Designing a nanobody against GTP cyclohydrolase 1 type 2

The target is GTP cyclohydrolase 1 type 2 from Clostridium, possibly a single domain of it: MNYTKVKFEIYLPFDFVEKLREGINRTGALTVGKYDNCISITEVSGYYRPLKGSDPYLGKANSLSIQKEAKMEFTCSKDLALEVINVIKNIHPYEEPVYNIIPVIN

The starting nanobody, numbered sequentially along the chain: QVQLVESGGGLVQAGGSLRLSCAASGFALSSASTYWYRQAPGKEREWVAAIYRVNGNIEYADSVKGRFTISRDNAKNTVYLQMNSLKPEDTAVYYCYVIRSNSYWGQGTQVTVSA

Modelled complex:
């Protein structure tokens, strides 16, 4: 079965949730019927250790960090995936933003 | 075939204005999102402004808000970047970047702002 939609799962600091939501919403990716800005937010505990040569937004190089982060989720047309990726890269504070793009049938 | 041609760059004194153009052929810019990026010598390319295909929604980087205006003329298939109150730190090569099903970069146009 071919898919026409993808689910995004994006991990980010809570203080960037509103900026990223606004940016993604401008692409049209958060529109569901007569509603826009349609996202879900979950609080998660993010585990990571910044390695030497990194420029971490949070945490310290070479020390295990445990930080509360937001997990932002939404579904959009696969035709908008490249635009959403571009917005993530423009707005996300991390050097290497963590996100997943998952084909969905719905 | 798809082509993007930037124009309108040049040398201008601080406080001056320039208007950049990104003219497209091979597809309609109204069906695509268009971004302006810039790259100063020795720096990474940075995003400046966007005009999205959905309703022509517009977004600016904080460093240019209130000074730069992005717009699209569908009849001419051209996106513009009006740059006012230019500062020496705005000196860069400015690139047009277009996303539809694929993405495309223009060749860039040099903007130099003298003190």

All structures and outcomes described here are computed predictions that have not been checked by experiment.

Trial 1. The replacement is Tyr52Met in the nanobody's CDR2, where the tyrosine rests against target residues Arg26, Thr27 and Val87. The predicted effect is negative, and the variant cannot be placed reliably on the target. Methionine is hydrophobic but narrow and flexible, so it probably cannot cover these three residues the way a flat ring does. The starting design stays.

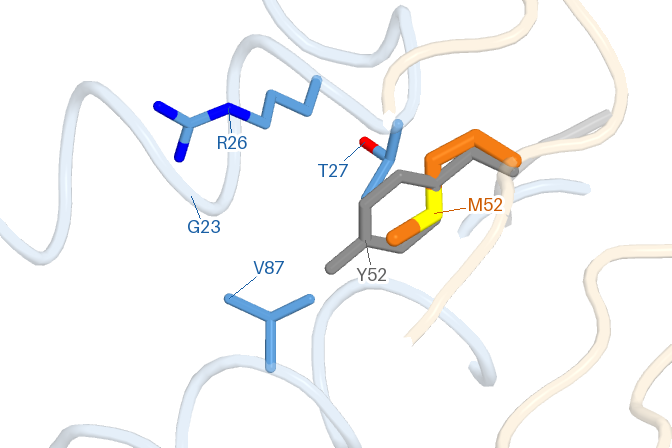
Tyr52Met beside target Gly23, Arg26, Thr27 and Val87, overlaid on the earlier pose, with the old side chain gray, the new one orange and target residues blue. The close-ups each come from a single predicted structure, whose polar contacts are dashed; a bond that most other predictions lack is treated as absent in the text.

Trial 2. Ile58Trp changes a CDR2 residue that only grazes the target's Arg26. Compared with the starting design, the predicted effect is negative, with no dependable binding pose. So faint an original contact does little to explain this. Tryptophan's large double ring may disturb the neighbouring nanobody residues that do engage the target.

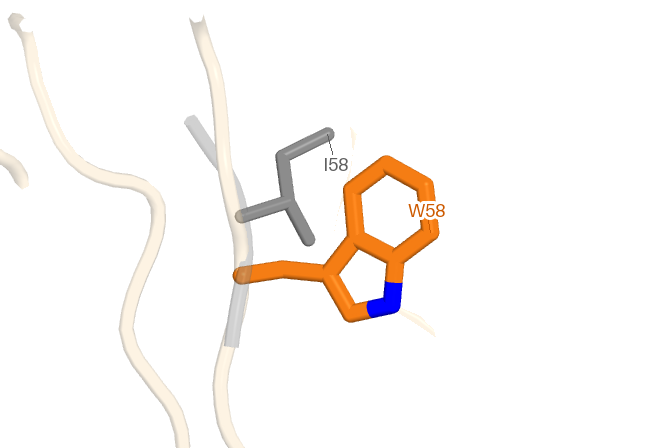
Ile58Trp, with no target residue near enough to be drawn.

Trial 3. In CDR1, Ser33 hydrogen bonds to the target's Glu83, and the replacement is Ser33Asp. This has a negative predicted effect and leaves the binding arrangement uncertain. Serine's hydroxyl can donate a hydrogen bond to a carboxylate. Aspartate normally cannot, and it would put one negative charge beside another, which is the likely problem. Ser33 stays.

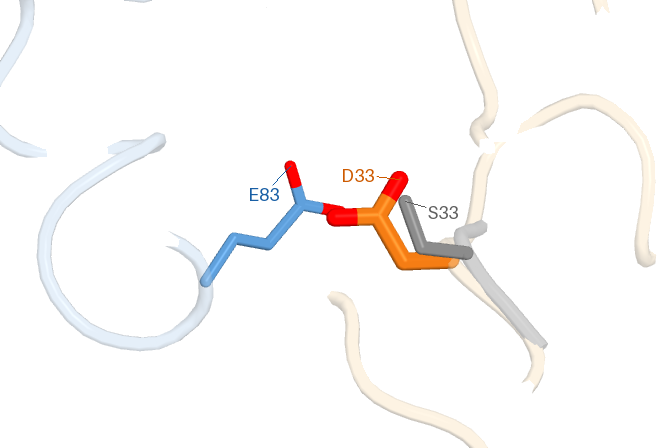
Ser33Asp overlaid on the earlier pose, beside target Glu83.

Trial 4. Glu59Trp and Ile99Gln are made together. Glu59, in CDR2, lies against the target's Arg26 and forms a salt bridge with it, while Ile99, in CDR3, touches target Leu82, Glu83 and Asn86. The predicted effect of the pair is negative, and no reliable pose emerges. Extra bulk at 59 or a polar amide beside Leu82 could be responsible, but the trial cannot separate them. Neither is kept.

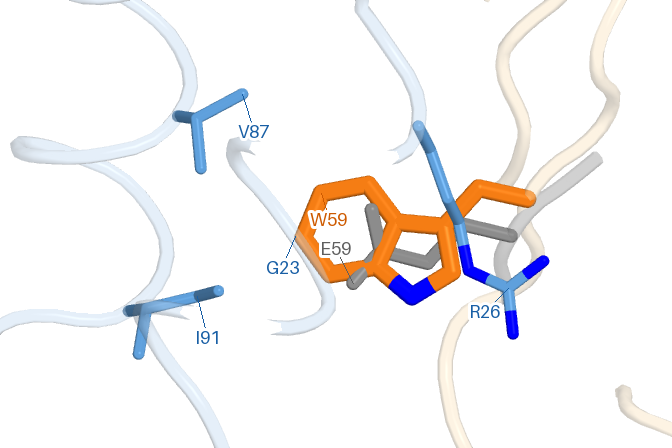
Glu59Trp with target Gly23, Arg26, Val87 and Ile91.

Trial 5. This trial pairs Ile58Leu, at the nanobody's marginal contact with Arg26, with Ile99Phe, at its contact with Leu82, Glu83 and Asn86. Against the starting design the predicted effect is negative, and the complex is poorly defined. Both positions remain hydrophobic, so shape is the more likely issue. A phenyl ring at 99 may crowd the target helix, though the leucine could also contribute.

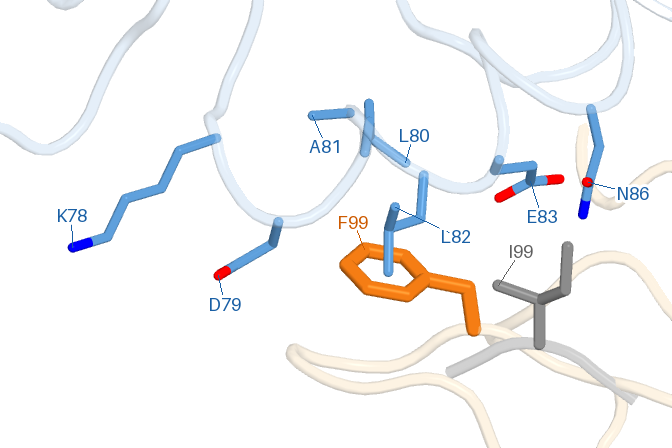
Ile99Phe with target residues including Asp79, Leu82, Glu83 and Asn86.

Trial 6. Asn57Glu is combined with Ile99Gln. The nanobody's Asn57, in CDR2, leans on target Arg26 and hydrogen bonds to its backbone, and Ile99 still meets Leu82, Glu83 and Asn86. The predicted effect comes out negative, without a trustworthy pose. Glutamate might seem a good partner for arginine, but it is longer than asparagine and lacks the amide's hydrogen bond donor. Either that or the polar residue at 99 could be the cause, and both are dropped.

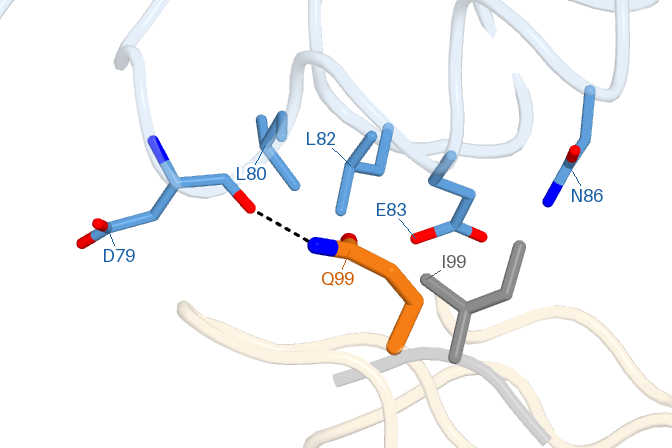
Ile99Gln with target Asp79, Leu80, Leu82, Glu83 and Asn86.

Trial 7. Ile99Val, made alone, removes a single carbon from the side chain touching target Leu82, Glu83 and Asn86. Its predicted effect is negative, and the variant has no well-defined position on the target. Valine keeps isoleucine's branching and hydrophobicity, which suggests that the full isoleucine shape matters for meeting this helix. The starting design is still the best design so far.

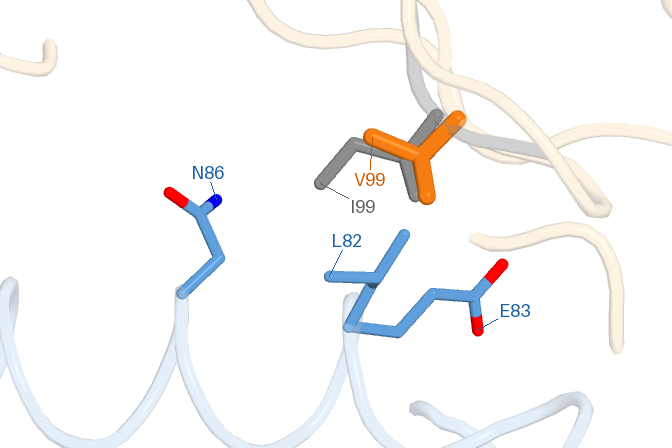
Ile99Val with target Leu82, Glu83 and Asn86.

Trial 8. Ser33Thr adds a methyl group to the residue that hydrogen bonds to target Glu83, and Glu59Asp shortens the one that forms a salt bridge with target Arg26. Together they have a positive predicted effect. Thr33 keeps the hydrogen bond and now also packs against Glu83, while Asp59 keeps both the packing and the salt bridge with Arg26. Elsewhere on the nanobody, Tyr35 gains a hydrogen bond to Asn86, Tyr52 reaches Glu83, and Ile99 loses touch with Asn86. The pair may give a snugger fit with the same polar partners, though this trial cannot divide the credit. Both are carried forward.

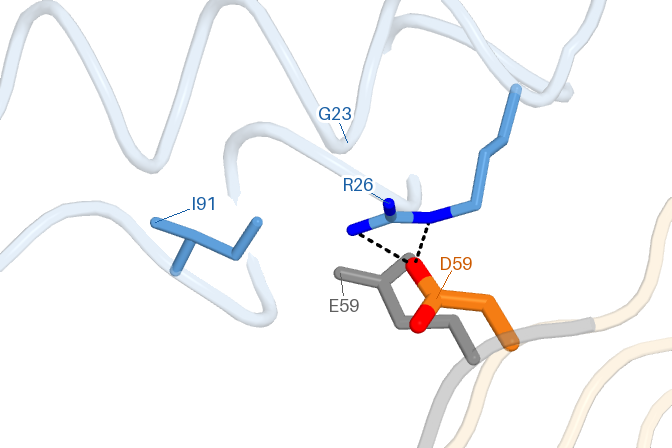
Glu59Asp with target Gly23, Arg26 and Ile91.

Trial 9. Tyr35Asp and Tyr52Arg exchange two rings for charged side chains. In the best design so far, CDR1's Tyr35 packs against and hydrogen bonds to target Asn86, and Tyr52 contacts Arg26, Thr27 and Glu83. The predicted effect is strongly negative, with no reliable pose. Aspartate offers much less surface than tyrosine, and arginine at 52 would bring a positive charge close to the target's own Arg26. Either could do the damage, and both tyrosines stay.

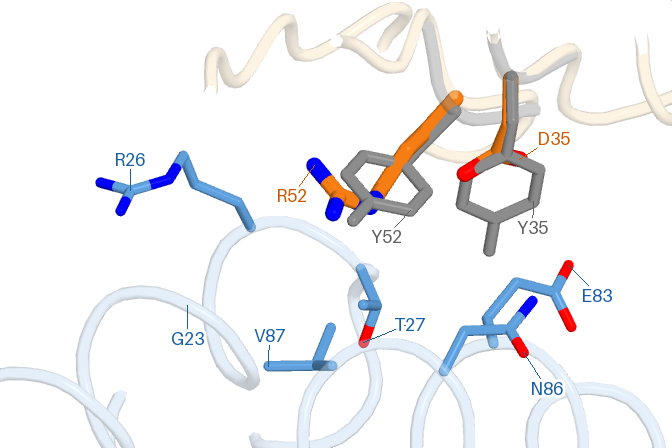
Tyr35Asp and Tyr52Arg overlaid on the earlier pose, with target residues including Arg26, Thr27, Glu83 and Asn86.

Trial 10. Arg100Asn changes a CDR3 residue that makes no consistent contact with the target. The predicted effect is positive. Asn100 has no consistent contact either, so the interface does not explain the gain. An indirect influence on the loop's shape or charge is possible, particularly with Ile99 next door. This variant becomes the best design so far.

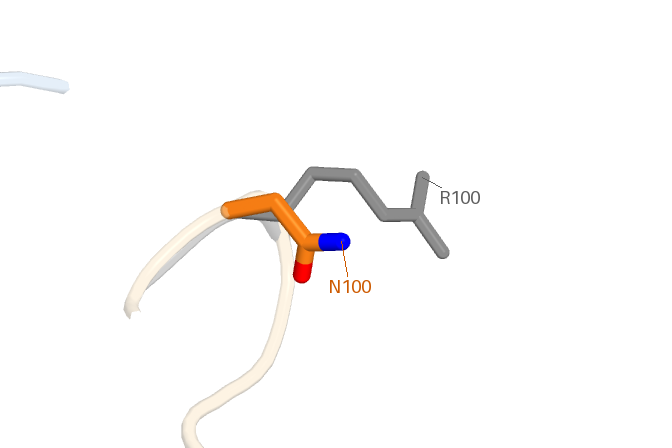
Arg100Asn, with no target residue close enough to appear.

Trial 11. Tyr35Phe removes the hydroxyl from the nanobody ring that packs against and hydrogen bonds to target Asn86. Here the predicted effect is positive. Phe35 loses the hydrogen bond but keeps the packing. The framework residue Tyr37 now hydrogen bonds to Asn86, as it did in the starting design, and also packs against Asn90, while Tyr52 trades its Glu83 contact for Val87. The ring seems to be the useful part at 35, with Tyr37 able to supply Asn86's polar partner. Phe35 is carried forward.

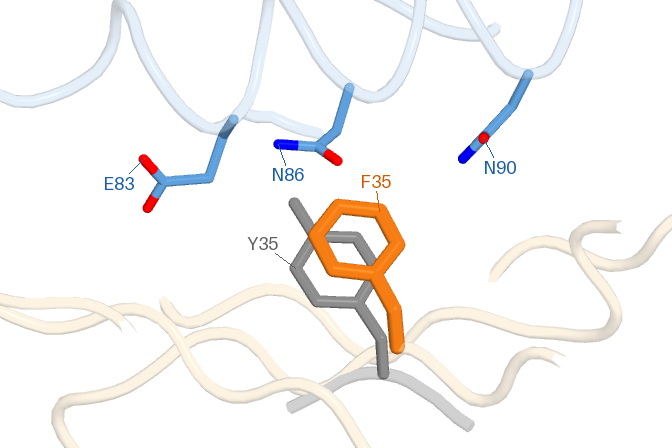
Tyr35Phe with target Glu83, Asn86 and Asn90.

Trial 12. Tyr52Val puts a small branched side chain where the ring covers target Arg26, Thr27 and Val87. Relative to the best design so far, the predicted effect is strongly negative, and the pose becomes uncertain. Valine is probably too short to span these residues. Taken with the methionine result, this suggests that hydrophobicity alone is not enough, and Tyr52 stays.

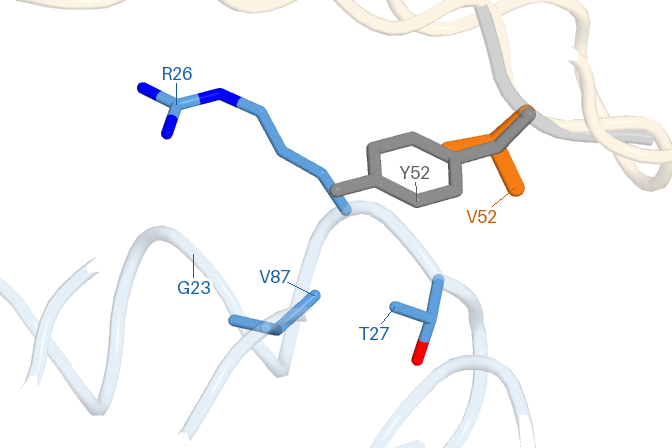
Tyr52Val overlaid on the earlier pose, with target Gly23, Arg26, Thr27 and Val87.

Trial 13. Ile58Phe returns to the nanobody position that just brushes target Arg26. The predicted effect is essentially neutral. Phe58 makes the same faint contact, so the added ring apparently finds no useful target surface. It also shows that an aromatic residue can be tolerated here, although the larger tryptophan fared worse in the starting design. Ile58 is retained.

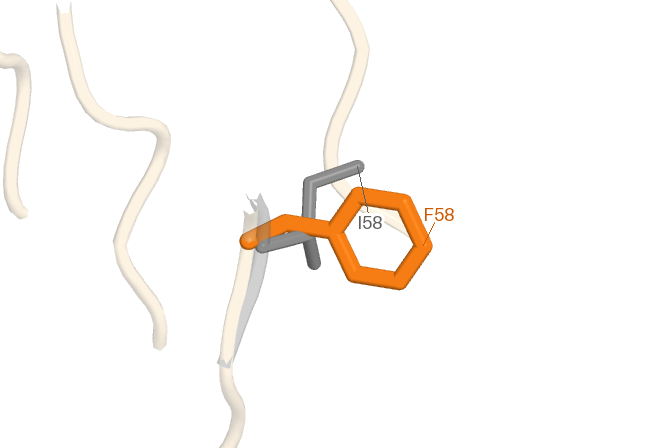
Ile58Phe, with no target residue within drawing range.

Trial 14. Asp59Ser removes the charge from the nanobody residue that lies against target Arg26 and forms a salt bridge with it. The predicted effect is about neutral. Ser59 loses the salt bridge and only skims Arg26, so that ion pair seems to add little overall. One possible reason is that water competes well for charged groups, offsetting much of what they gain by pairing. The best design so far keeps Asp59.

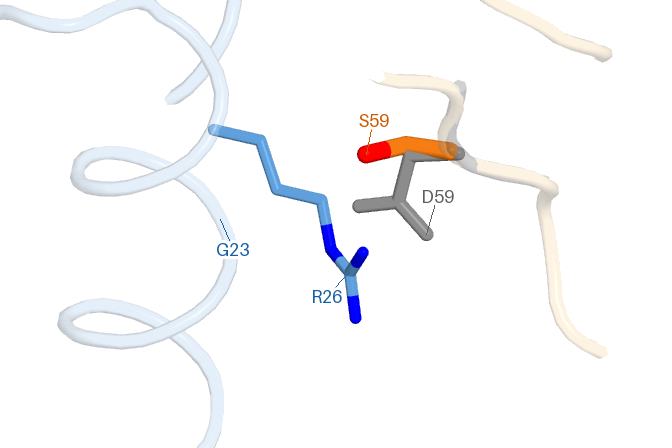
Asp59Ser with target Gly23 and Arg26.

Trial 15. Ile99Leu moves the branch point of the CDR3 side chain, which now touches target Leu82 and Glu83. The replacement has a negative predicted effect. Leu99 touches the same two residues, so the contacts alone do not account for it. Since valine also fared worse, the position may depend on isoleucine's particular combination of length and branching. Ile99 stays.

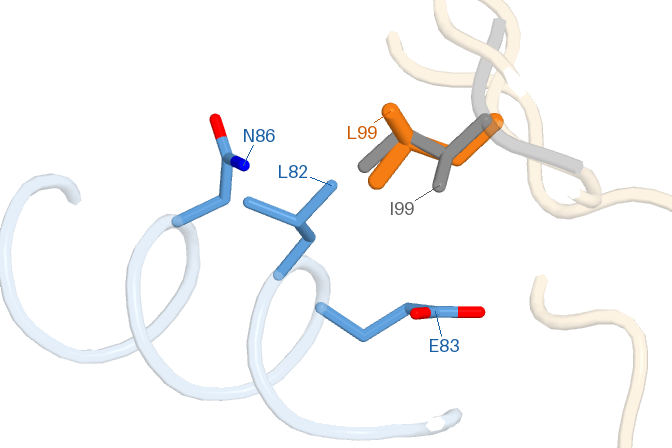
Ile99Leu with target Leu82, Glu83 and Asn86.

Trial 16. Tyr52Leu and Asn57Glu alter two CDR2 residues around target Arg26. Tyr52 covers that arginine along with Thr27 and Val87, and Asn57 rests on it and hydrogen bonds to its backbone. The predicted effect is strongly negative, and no dependable complex is obtained. Losing the ring would fit the other results at 52, but Asn57Glu has also appeared in an unfavorable pair, so the blame cannot be assigned. Neither is kept.

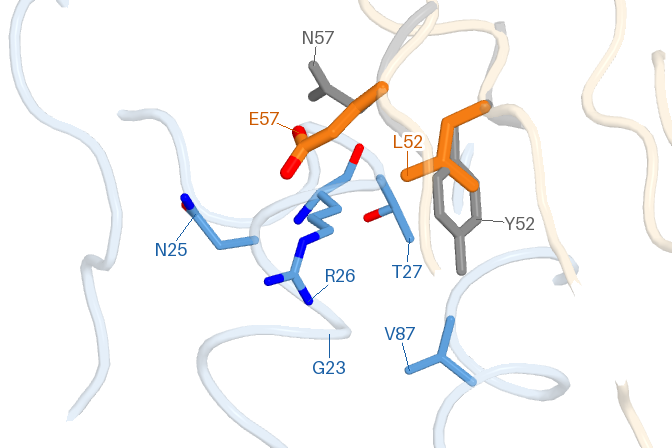
Tyr52Leu and Asn57Glu overlaid on the earlier pose, with target Gly23, Asn25, Arg26, Thr27 and Val87.

Trial 17. Asp59Glu restores the nanobody's original residue at a position where aspartate packs against target Arg26 and forms a salt bridge with it. For this replacement the predicted effect is negative, even though Glu59 makes both of those interactions. With serine tolerated and glutamate worse, a short side chain appears to matter more than charge. This suggests that Glu59Asp contributed in trial 8, while leaving Ser33Thr's own share unknown. Asp59 stays.

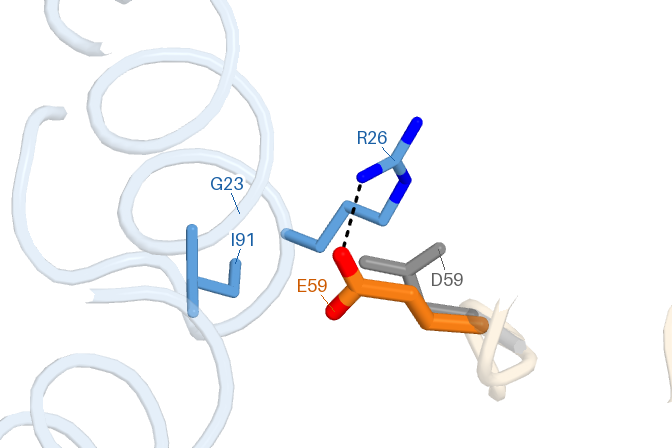
Asp59Glu with target Gly23, Arg26 and Ile91.

The best design overall is the one from trial 11, carrying Ser33Thr, Tyr35Phe, Glu59Asp and Arg100Asn. Its predicted effect relative to the start is strongly positive, and its interface is modelled with confidence.

The final sequence: QVQLVESGGGLVQAGGSLRLSCAASGFALSSATTFWYRQAPGKEREWVAAIYRVNGNIDYADSVKGRFTISRDNAKNTVYLQMNSLKPEDTAVYYCYVINSNSYWGQGTQVTVSA

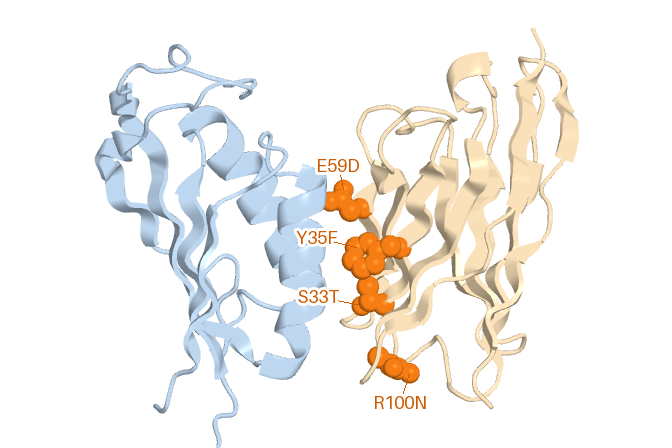
The whole final complex, with the target pale blue, the nanobody pale orange and the side chains that differ from the start as orange spheres.

The predictions favor a binder that bridges two helical stretches of the target, one bearing Arg26 and Thr27 and the other running from Asp79 to Asn90. Nanobody Tyr52 touches both, and every variant lacking it fares worse, so a broad ring looks important there. Around target Arg26, the predictions favor a short side chain at 59, either aspartate or serine. The modelled backbone hydrogen bond from Asn57 also looks worth keeping, though that residue was only changed in pairs.

On the other stretch, target Glu83 is best served by a small hydroxyl-bearing residue at nanobody position 33, alongside the salt bridge from Arg53. Target Asn86 suits a phenylalanine ring at 35 with a hydrogen bond from Tyr37, and Leu82 and Glu83 suit isoleucine at 99. Asparagine is favored over arginine at 100 for reasons the contacts do not reveal. The rest of the modelled interface was never varied: nanobody Tyr37 and Trp47 meet Asn90, Arg53 bonds to the Asp79 backbone, Val54 touches Thr27 and Gly28, and Asp62 pairs with Lys19.

The predictions argue against a negative charge at 33, a non-aromatic residue at 52, a longer side chain at 59, tryptophan at 58, and even conservative replacements of Ile99.